The target is a phage-related protein.

Target sequence: MHTIYFYKDKNGNEPVLDYMRELASQKSKDSRIKLNKLNDYIELLSQHGTRAGEPYMKHLEDEIWELRPLRNRILFIAWLDGSFVLLHHFVKKTQKTPSREIEKAKRELKDLKERGVSDEE

Starting nanobody, numbered sequentially along the chain: QVQLVESGGGLVQPGGSLRLSCAASGRIFSLRSINWVRQPPGKGLEWVSGILLIGDIKTYADSVEGRFTIIRDNDKKMVYLQMTSLKTEDTAVYYCARTGGDGDTFDYEGQGTQVTVSS

Modelled complex:
Amino acid sequence: MHTIYFYKDKNGNEPVLDYMRELASQKSKDSRIKLNKLNDYIELLSQHGTRAGEPYMKHLEDEIWELRPLRNRILFIAWLDGSFVLLHHFVKKTQKTPSREIEKAKRELKDLKERGVSDEE
Amino acid sequence: QVQLVESGGGLVQPGGSLRLSCAASGRIFSLRSINWVRQPPGKGLEWVSGILLIGDIKTYADSVEGRFTIIRDNDKKMVYLQMTSLKTEDTAVYYCARTGGDGDTFDYEGQGTQVTVSS
């Protein structure tokens, strides 16, 4: 079982968890399905790590991986003691992950290395 | 084999309260979202509430929001549905279920627990 962390930026925003909370608040069937699929894929990551493989997840470059629930993509990295950190999400518009999303994930990883996975200073 | 078992149903008056219990066994409790669904007399299954593994995120159908509270106790492998301000339309067999692979279906294994709201 792998621990899953949610990245929190220095302003206290948690991009992935905040998105999941937003979906939970939207009372539509579509939002419920999206939320359930996000949760299922995060559970697969927790159970199997990156060994679950495609179609659930894919390595992109360097440390950056992506989870692929429906049309959402969650960029994530492996972290200390066999854990994973979920960085941010975006909606798939093309087959290739846009380079700007990968570069954003690299900035989030840099921030994470400087501050750790908690909101401690 | 049965991994989710419901209990705590009964007969209550409108405006009353009741707490349903879902006992989970084995490895499944820690790995999946848990939902309450119900089947009113002569009708199909209706989703009521769910709780996700991650972030303790709770969801409710519009018809029960503000009246029902879903609670997860990982140490006891229990999920509860605290029902208050009960109405006659809440009468149903209540099932504890996992979310299916498509995200829109529910897998339940128990017999359910009957809730009857009647004066």
């Amino acid at each position: 079982m792998h621990t899953i962390y949610f990245y929190k930026d220095k302003n206290g925003n948690e991009p992935v968890l905040d998105y999941m909370r937003e979906l939970a608040s939207q009372k539509s069937k579509d939002s419920r399905i999206k939320l359930n699929k996000l949760n299922d894929y995060i559970e697969l990551l927790s159970q199997h790590g990156t060994r679950a493989g495609e179609p659930y997840m894919k390595h992109l470059e360097d440390e950056i991986w992506e989870l692929r629930p429906l049309r959402n993509r969650i960029l994530f990295i492996a972290w200390l003691d066999g854990s994973f950190v979920l960085l941010h999400h975006f909606v798939k518009k093309t087959q290739k992950t846009p380079s700007r999303e990968i570069e954003k994930a690299k900035r989030e990883l840099k921030d994470l290395k400087e501050r750790g996975v908690s909101d401690e200073e | 084999q049965v991994q989710l078992v419901e209990s705590g149903g009964g007969l209550v008056q409108p405006g009353g309260s009741l707490r349903l219990s879902c006992a989970a066994s084995g490895r499944i409790f820690s790995l999946r979202s848990i939902n309450w669904v119900r089947q009113p007399p002569g009708k199909g299954l209706e989703w009521v509430s769910g709780i996700l593994l991650i972030g303790d995120i709770k969801t409710y159908a519009d018809s029960v929001e503000g009246r029902f509270t879903i609670i997860r106790d990982n140490d006891k492998k229990m999920v509860y549905l605290q029902m208050t301000s009960l109405k006659t339309e809440d009468t149903a067999v209540y099932y504890c279920a996992r979310t299916g692979g498509d995200g829109d279906t529910f897998d339940y294994e128990g017999q359910g627990t009957q809730v009857t709201v009647s004066s």

All structures and binding effects described here are computed rather than measured.

## Variant 1: I54R

Carrying I54R, in the binder's second complementarity-determining region (CDR2), the modelled complex appears more stable than that of the starting design. I54 rests against target F6 and I42, whereas the arginine has no settled partner. The benefit may come from neighbouring binder L53, which now meets target F6 and M20 and forms a backbone hydrogen bond to N39. This variant becomes the current lead.

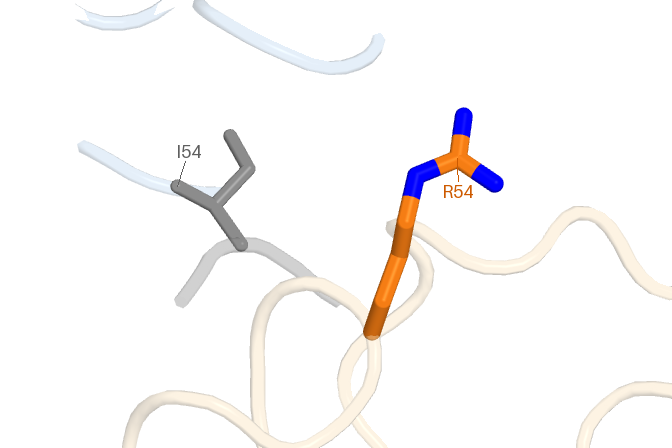
I54R, with the old side chain in gray overlaid on the new in orange; target residues, blue in close-ups, are too distant to be drawn here. Each close-up shows one of several predicted models, with close polar atoms joined by dashes; a bond that most other predictions lack is treated as absent in the text.

## Variant 2: G101Y+G103L

With G101Y+G103L in CDR3, the predicted grip on the target loosens sharply. The two glycines make backbone hydrogen bonds to target K37 and N36, respectively, and the variant cannot be placed reliably. Bulky side chains may keep the loop away from this target helix, although their effects cannot be separated.

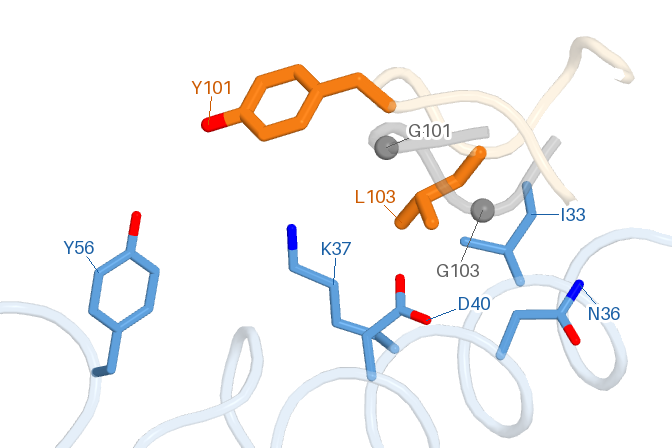
G101Y+G103L, shown with target I33, N36, K37, D40 and Y56.

## Variant 3: D102Y+D104Q

The D102Y+D104Q variant is expected to bind less avidly than the current lead. Binder position 102 only grazes the target before and after, while Q104 keeps the contact with target I33 but forfeits the salt bridge to K29. Backbone hydrogen bonds from binder L53 to target N39 and binder G101 to target K37 also disappear, though binder S33 gains one to target E43. Removing two acids beside a basic stretch of the target is a plausible cause.

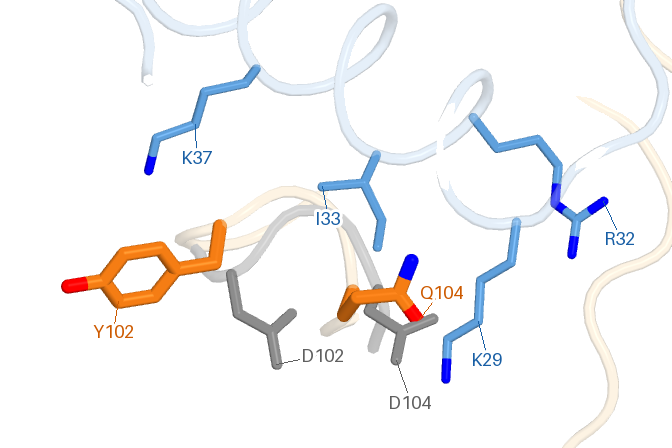
D102Y+D104Q, shown with target K29, R32, I33 and K37.

## Variant 4: S33T+L53F

The next pair, S33T+L53F, is predicted to help binding. In CDR1, S33 merely brushes target N36 and N39, whereas threonine packs against N36 and hydrogen-bonds to it. Binder F53 keeps the backbone bond to target N39 but trades the leucine's packing against F6, M20, N39 and I42 for contact with E43. Binder R32 also gains a salt bridge to target D40, while binder I57 leaves target M20. Neither substitution can be credited alone, and both are carried forward.

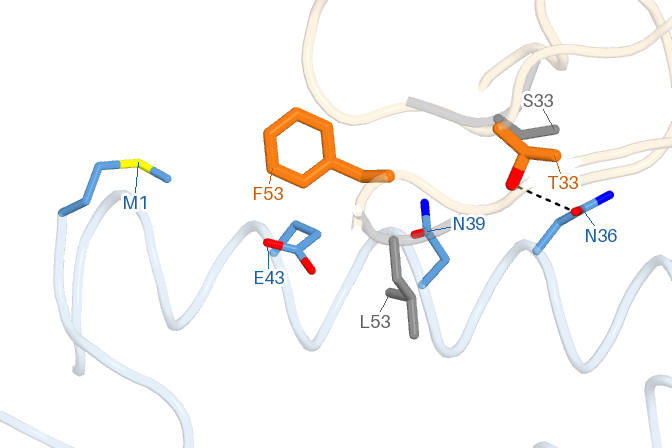
S33T+L53F, with the old binder overlaid on the new pose beside target M1, N36, N39 and E43.

## Variant 5: R32I

With R32I in the binder's CDR1, the computed complex appears far less stable than that of the current lead. Isoleucine cannot reproduce the arginine's salt bridge to target D40, and no dependable binding mode emerges. This acidic part of the target probably needs a polar partner.

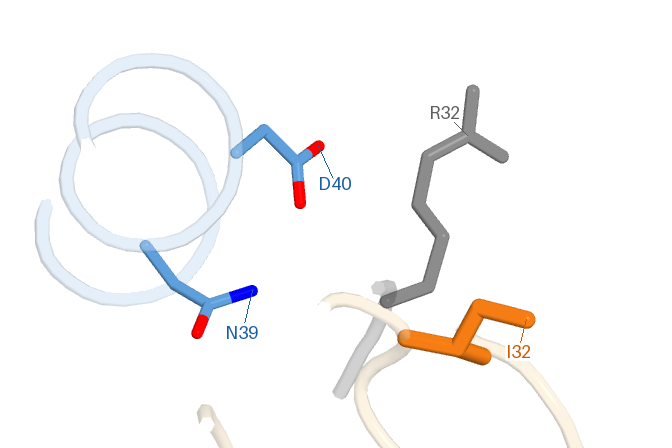
Binder R32I, superimposed on the earlier pose beside target N39 and D40.

## Variant 6: L52N

The modelled grip of the L52N variant slackens considerably. This CDR2 leucine lies against target L35 and N39, and with asparagine the binder's placement becomes uncertain. Since the two side chains are similar in size, the loss of nonpolar surface is the likelier explanation.

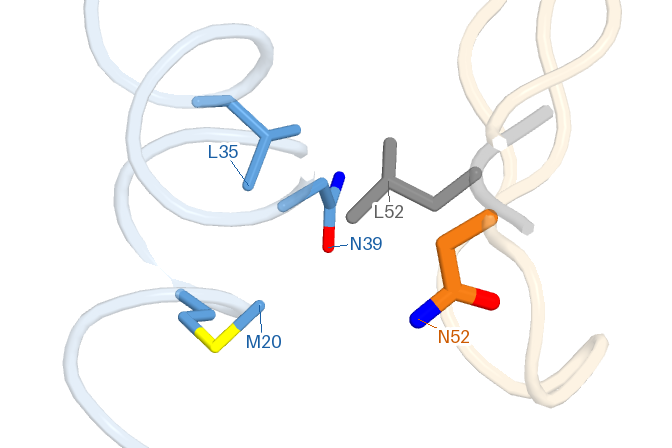
L52N, shown with target M20, L35 and N39.

## Variant 7: G100R

The G100R variant is predicted to bind much less avidly than the current lead. Glycine and arginine alike only skim target D40 from this CDR3 position. Elsewhere, binder L31 and Y60 lose backbone hydrogen bonds to target N39 and K27, while binder R32, T33 and F53 gain contacts with target E43, N39 and I42, respectively. This mixed exchange does not explain so large a decline.

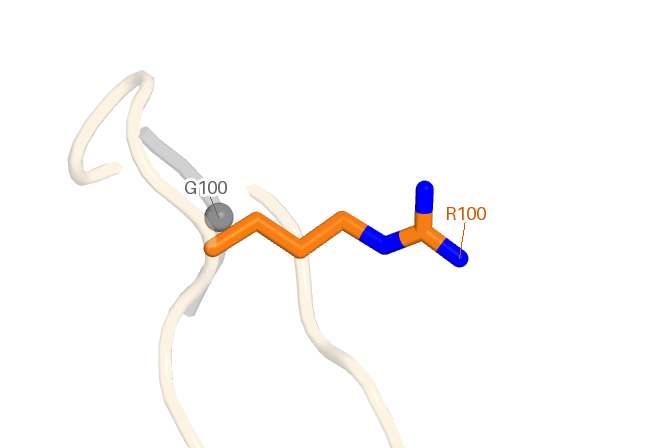
G100R, with no target residue near enough to be drawn.

## Variant 8: T33D

T33D is computed to hurt binding severely. Binder T33 packs against and hydrogen-bonds to target N36, whereas the aspartate variant finds no convincing pose. A carboxylate here may be repelled by nearby target D40, and would also be costly to withdraw from water.

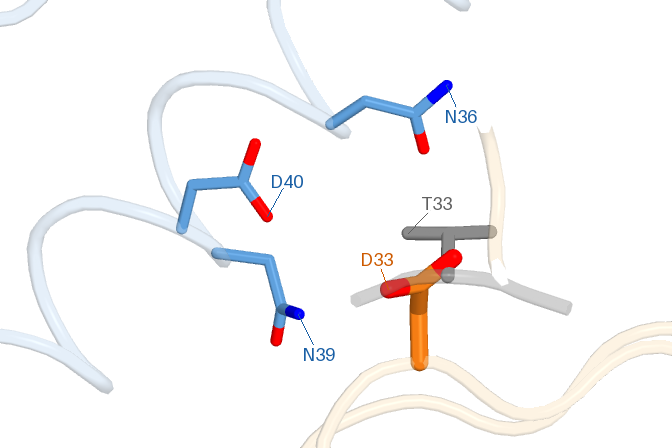
T33D, shown with target N36, N39 and D40.

## Variant 9: G103Y

Carrying G103Y, the predicted complex appears much less stable than that of the current lead. The glycine forms a backbone hydrogen bond to target N36, and with tyrosine the interface is no longer well defined. This single substitution suggests that CDR3 needs the small size or backbone freedom of glycine here.

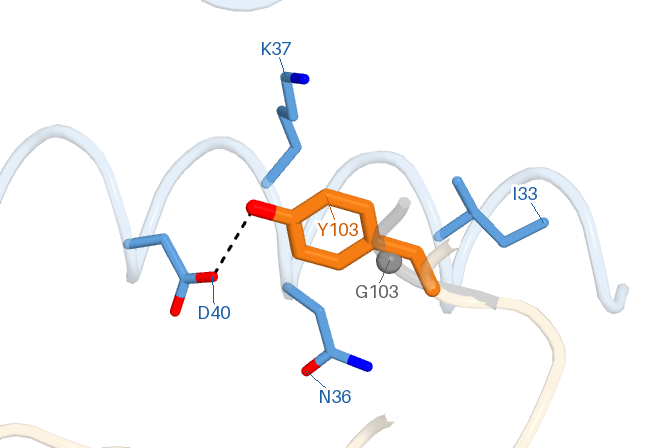
G103Y, shown with target I33, N36, K37 and D40.

## Variant 10: G100Y

The grip of the G100Y variant is expected to loosen greatly. Binder G100 has only marginal contact with target D40, yet tyrosine leaves the binder without a reliable orientation. As arginine also fares poorly, the glycine may matter chiefly for the shape of CDR3.

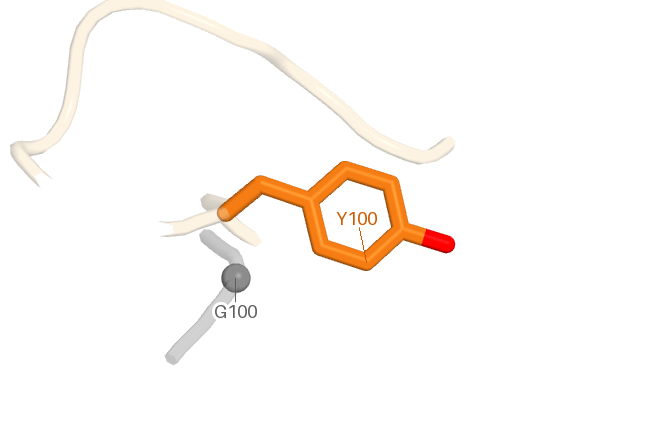
G100Y, with no target residue within drawing distance.

## Variant 11: R54H

The R54H variant is modelled as binding far less avidly than the current lead. In that lead, binder R54 has come to lie against target E43 and forms a salt bridge with it. Histidine, being shorter and mostly neutral, probably cannot sustain this pairing, although the variant's pose is too uncertain to show it.

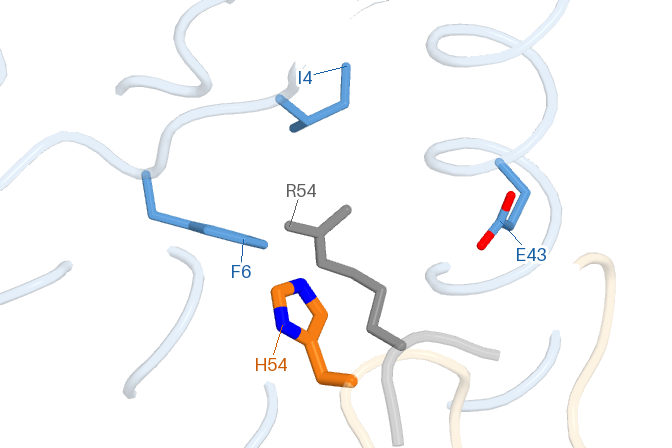
R54H, shown with target I4, F6 and E43.

## Variant 12: G103L+D104G

Turning to G103L+D104G, the prediction is that binding suffers badly. In the current lead, binder G103 makes a backbone bond to target N36, and binder D104 pairs with target K29 while touching I33. No credible arrangement is found once both are replaced. Crowding at 103 would agree with the G103Y result, though the missing charge may contribute.

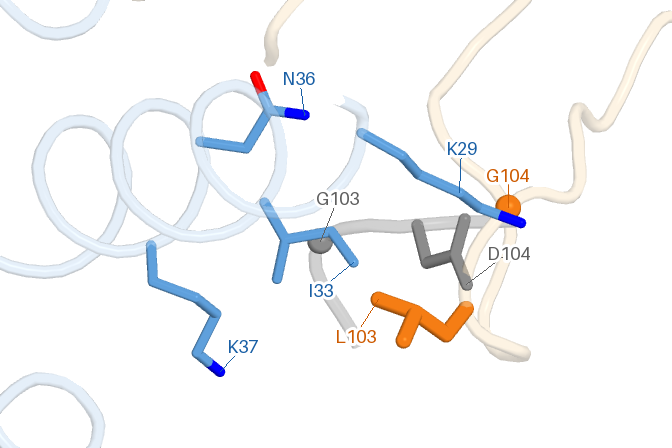
G103L+D104G, superimposed on the earlier pose beside target K29, I33, N36 and K37.

## Variant 13: G101R+D104Q

With G101R+D104Q, the modelled complex appears far less stable than that of the current lead. Binder R101 keeps the backbone bond to target K37 and adds salt bridges to D40 and E43, while binder Q104 touches target K29 and I33 without the former charge pairing. Binder S30, R32 and T33 gain contacts, but L31 and F53 lose their packing against target Q47 and E43, respectively. Given these gains, the contacts do not readily account for the size of the penalty.

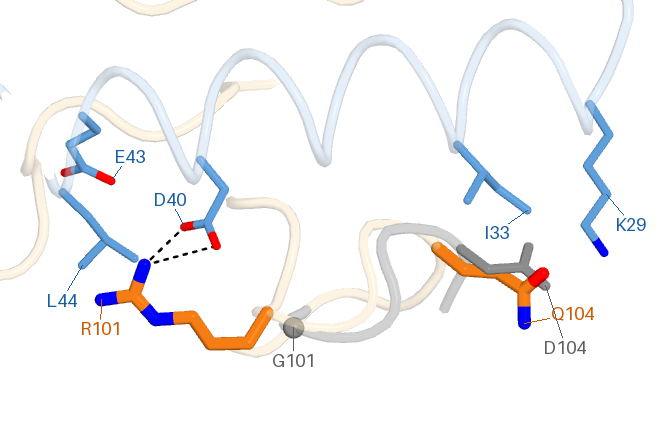
G101R+D104Q, shown with target K29, I33, D40, E43 and L44.

## Variant 14: L31H+T33Y+D102N

The computed grip of the L31H+T33Y+D102N variant weakens markedly. Binder L31 makes a backbone bond to target N39 and lies against E43 and Q47, whereas histidine meets target I4 instead. Binder Y33 packs against target N36 and N39, exchanging the threonine's hydrogen bond to N36 for a backbone bond to E43. Binder position 102 remains peripheral.

The whole binder shifts, and although its R98 gains a salt bridge to target E43, its R32 loses target D40 and its F53 loses target N39 and E43. The bulk of tyrosine may drive this displacement, but no single substitution can be blamed.

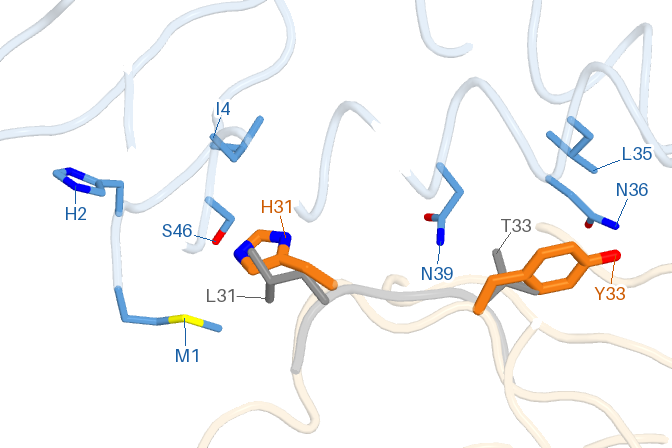
L31H+T33Y, with the old binder overlaid on the new pose beside target residues including I4, N36 and N39.

## Variant 15: G55W

The G55W variant is expected to bind more avidly than the current lead. Where the CDR2 glycine makes no lasting contact, tryptophan covers target I4, F6, M20 and I42 and hydrogen-bonds to N39. Binder R54 adds a hydrogen bond to target S46, and binder I57 returns to target M20. Burying this hydrophobic patch presumably outweighs the loss of backbone bonds from binder L31 and F53 to target N39, and of packing between binder T33 and target N36. The substitution is carried forward.

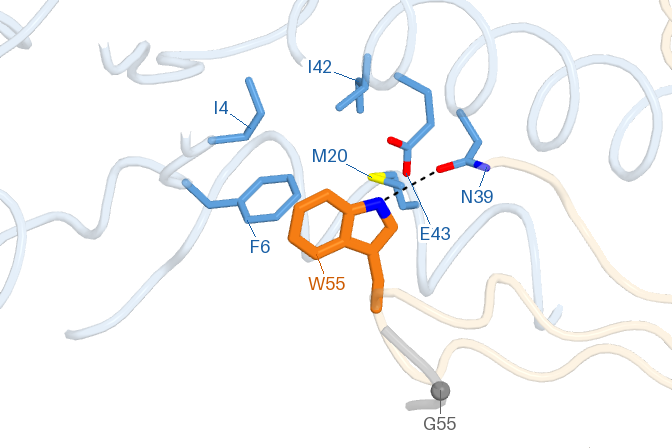
G55W, with the old binder overlaid on the new pose beside target I4, F6, M20, N39, I42 and E43.

## Variant 16: D102L

D102L, in CDR3, is predicted to impair binding. The aspartate lightly touches target I33 and K37, and the leucine only K37. However, binder G103 loses its backbone bond to target N36, and binder D104 its salt bridge to target K29. The aspartate may therefore act indirectly, holding its neighbours in position against this basic surface.

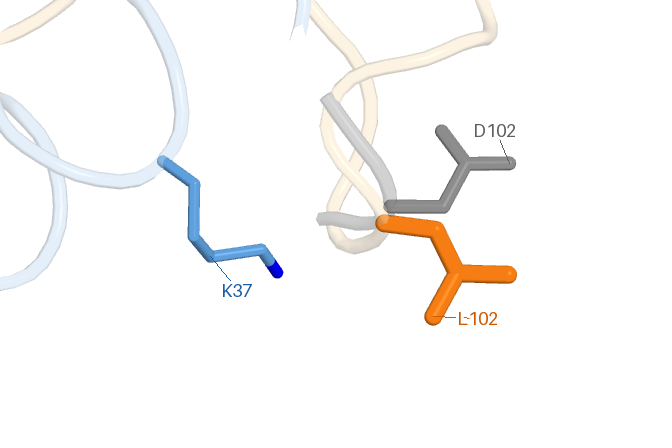
D102L, shown with target K37.

## Variant 17: I28T+S30M+R32N

Carrying I28T+S30M+R32N in CDR1, the computed complex appears more stable than that of the current lead. Binder position 28 has no persistent partner with either residue, and position 30 moves from grazing target E43 to grazing Q47. Binder R32, by now only in faint contact with target N39 and D40, gives way to an asparagine that hydrogen-bonds to D40 and packs against E43. This is the clearest structural gain, but its effect is not isolated, and all three substitutions are retained.

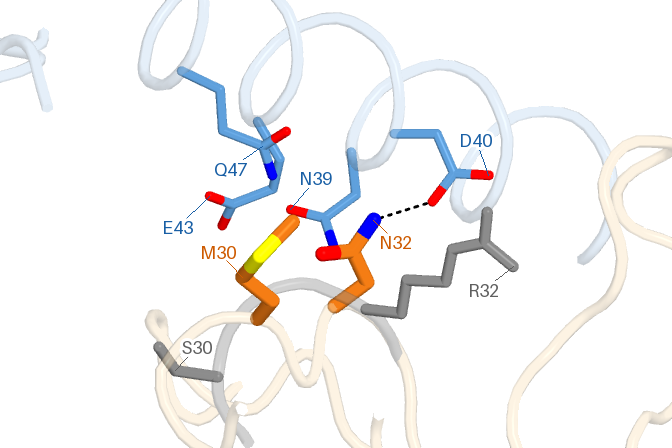
Binder S30M+R32N, shown with target N39, D40, E43 and Q47.

## The final design and the target's preferences

The best design overall is variant 17, which combines I28T+S30M+R32N+S33T+L53F+I54R+G55W and is predicted to bind far better than the starting nanobody.

Final sequence: QVQLVESGGGLVQPGGSLRLSCAASGRTFMLNTINWVRQPPGKGLEWVSGILFRWDIKTYADSVEGRFTIIRDNDKKMVYLQMTSLKTEDTAVYYCARTGGDGDTFDYEGQGTQVTVSS

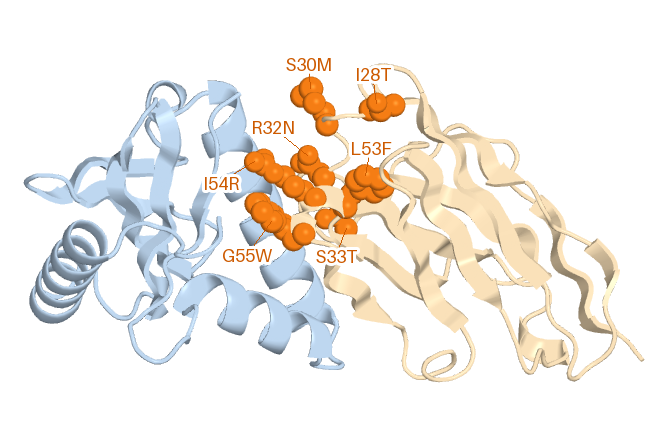
The final complex, with the target in pale blue, the binder in pale orange and side chains that differ from the start as orange spheres.

The predictions favour a CDR2 that covers the target's nonpolar surface, with binder W55 on target I4 and F6, binder L52 on target L35, and binder I57 on target M20. Beside these, a long, positively charged side chain at binder position 54 reaches target E43 and S46. In CDR1, they favour compact, neutral hydrogen-bonding residues, with binder N32 and T33 engaging target D40 and N39. In CDR3, they favour glycines at 100, 101 and 103, the last two making backbone bonds to target K37 and N36, and aspartates at 102 and 104, the latter paired with target K29. Further contacts, including binder W47 with target R32 and binder E65 with target K27, are present at both start and finish but remain untested.

The changes predicted to be best avoided in the binder are bulk at the CDR3 glycines, removal of the acids at 102 and 104, a hydrophobic residue at 32, an acid at 33, a polar residue at 52 and histidine at 54.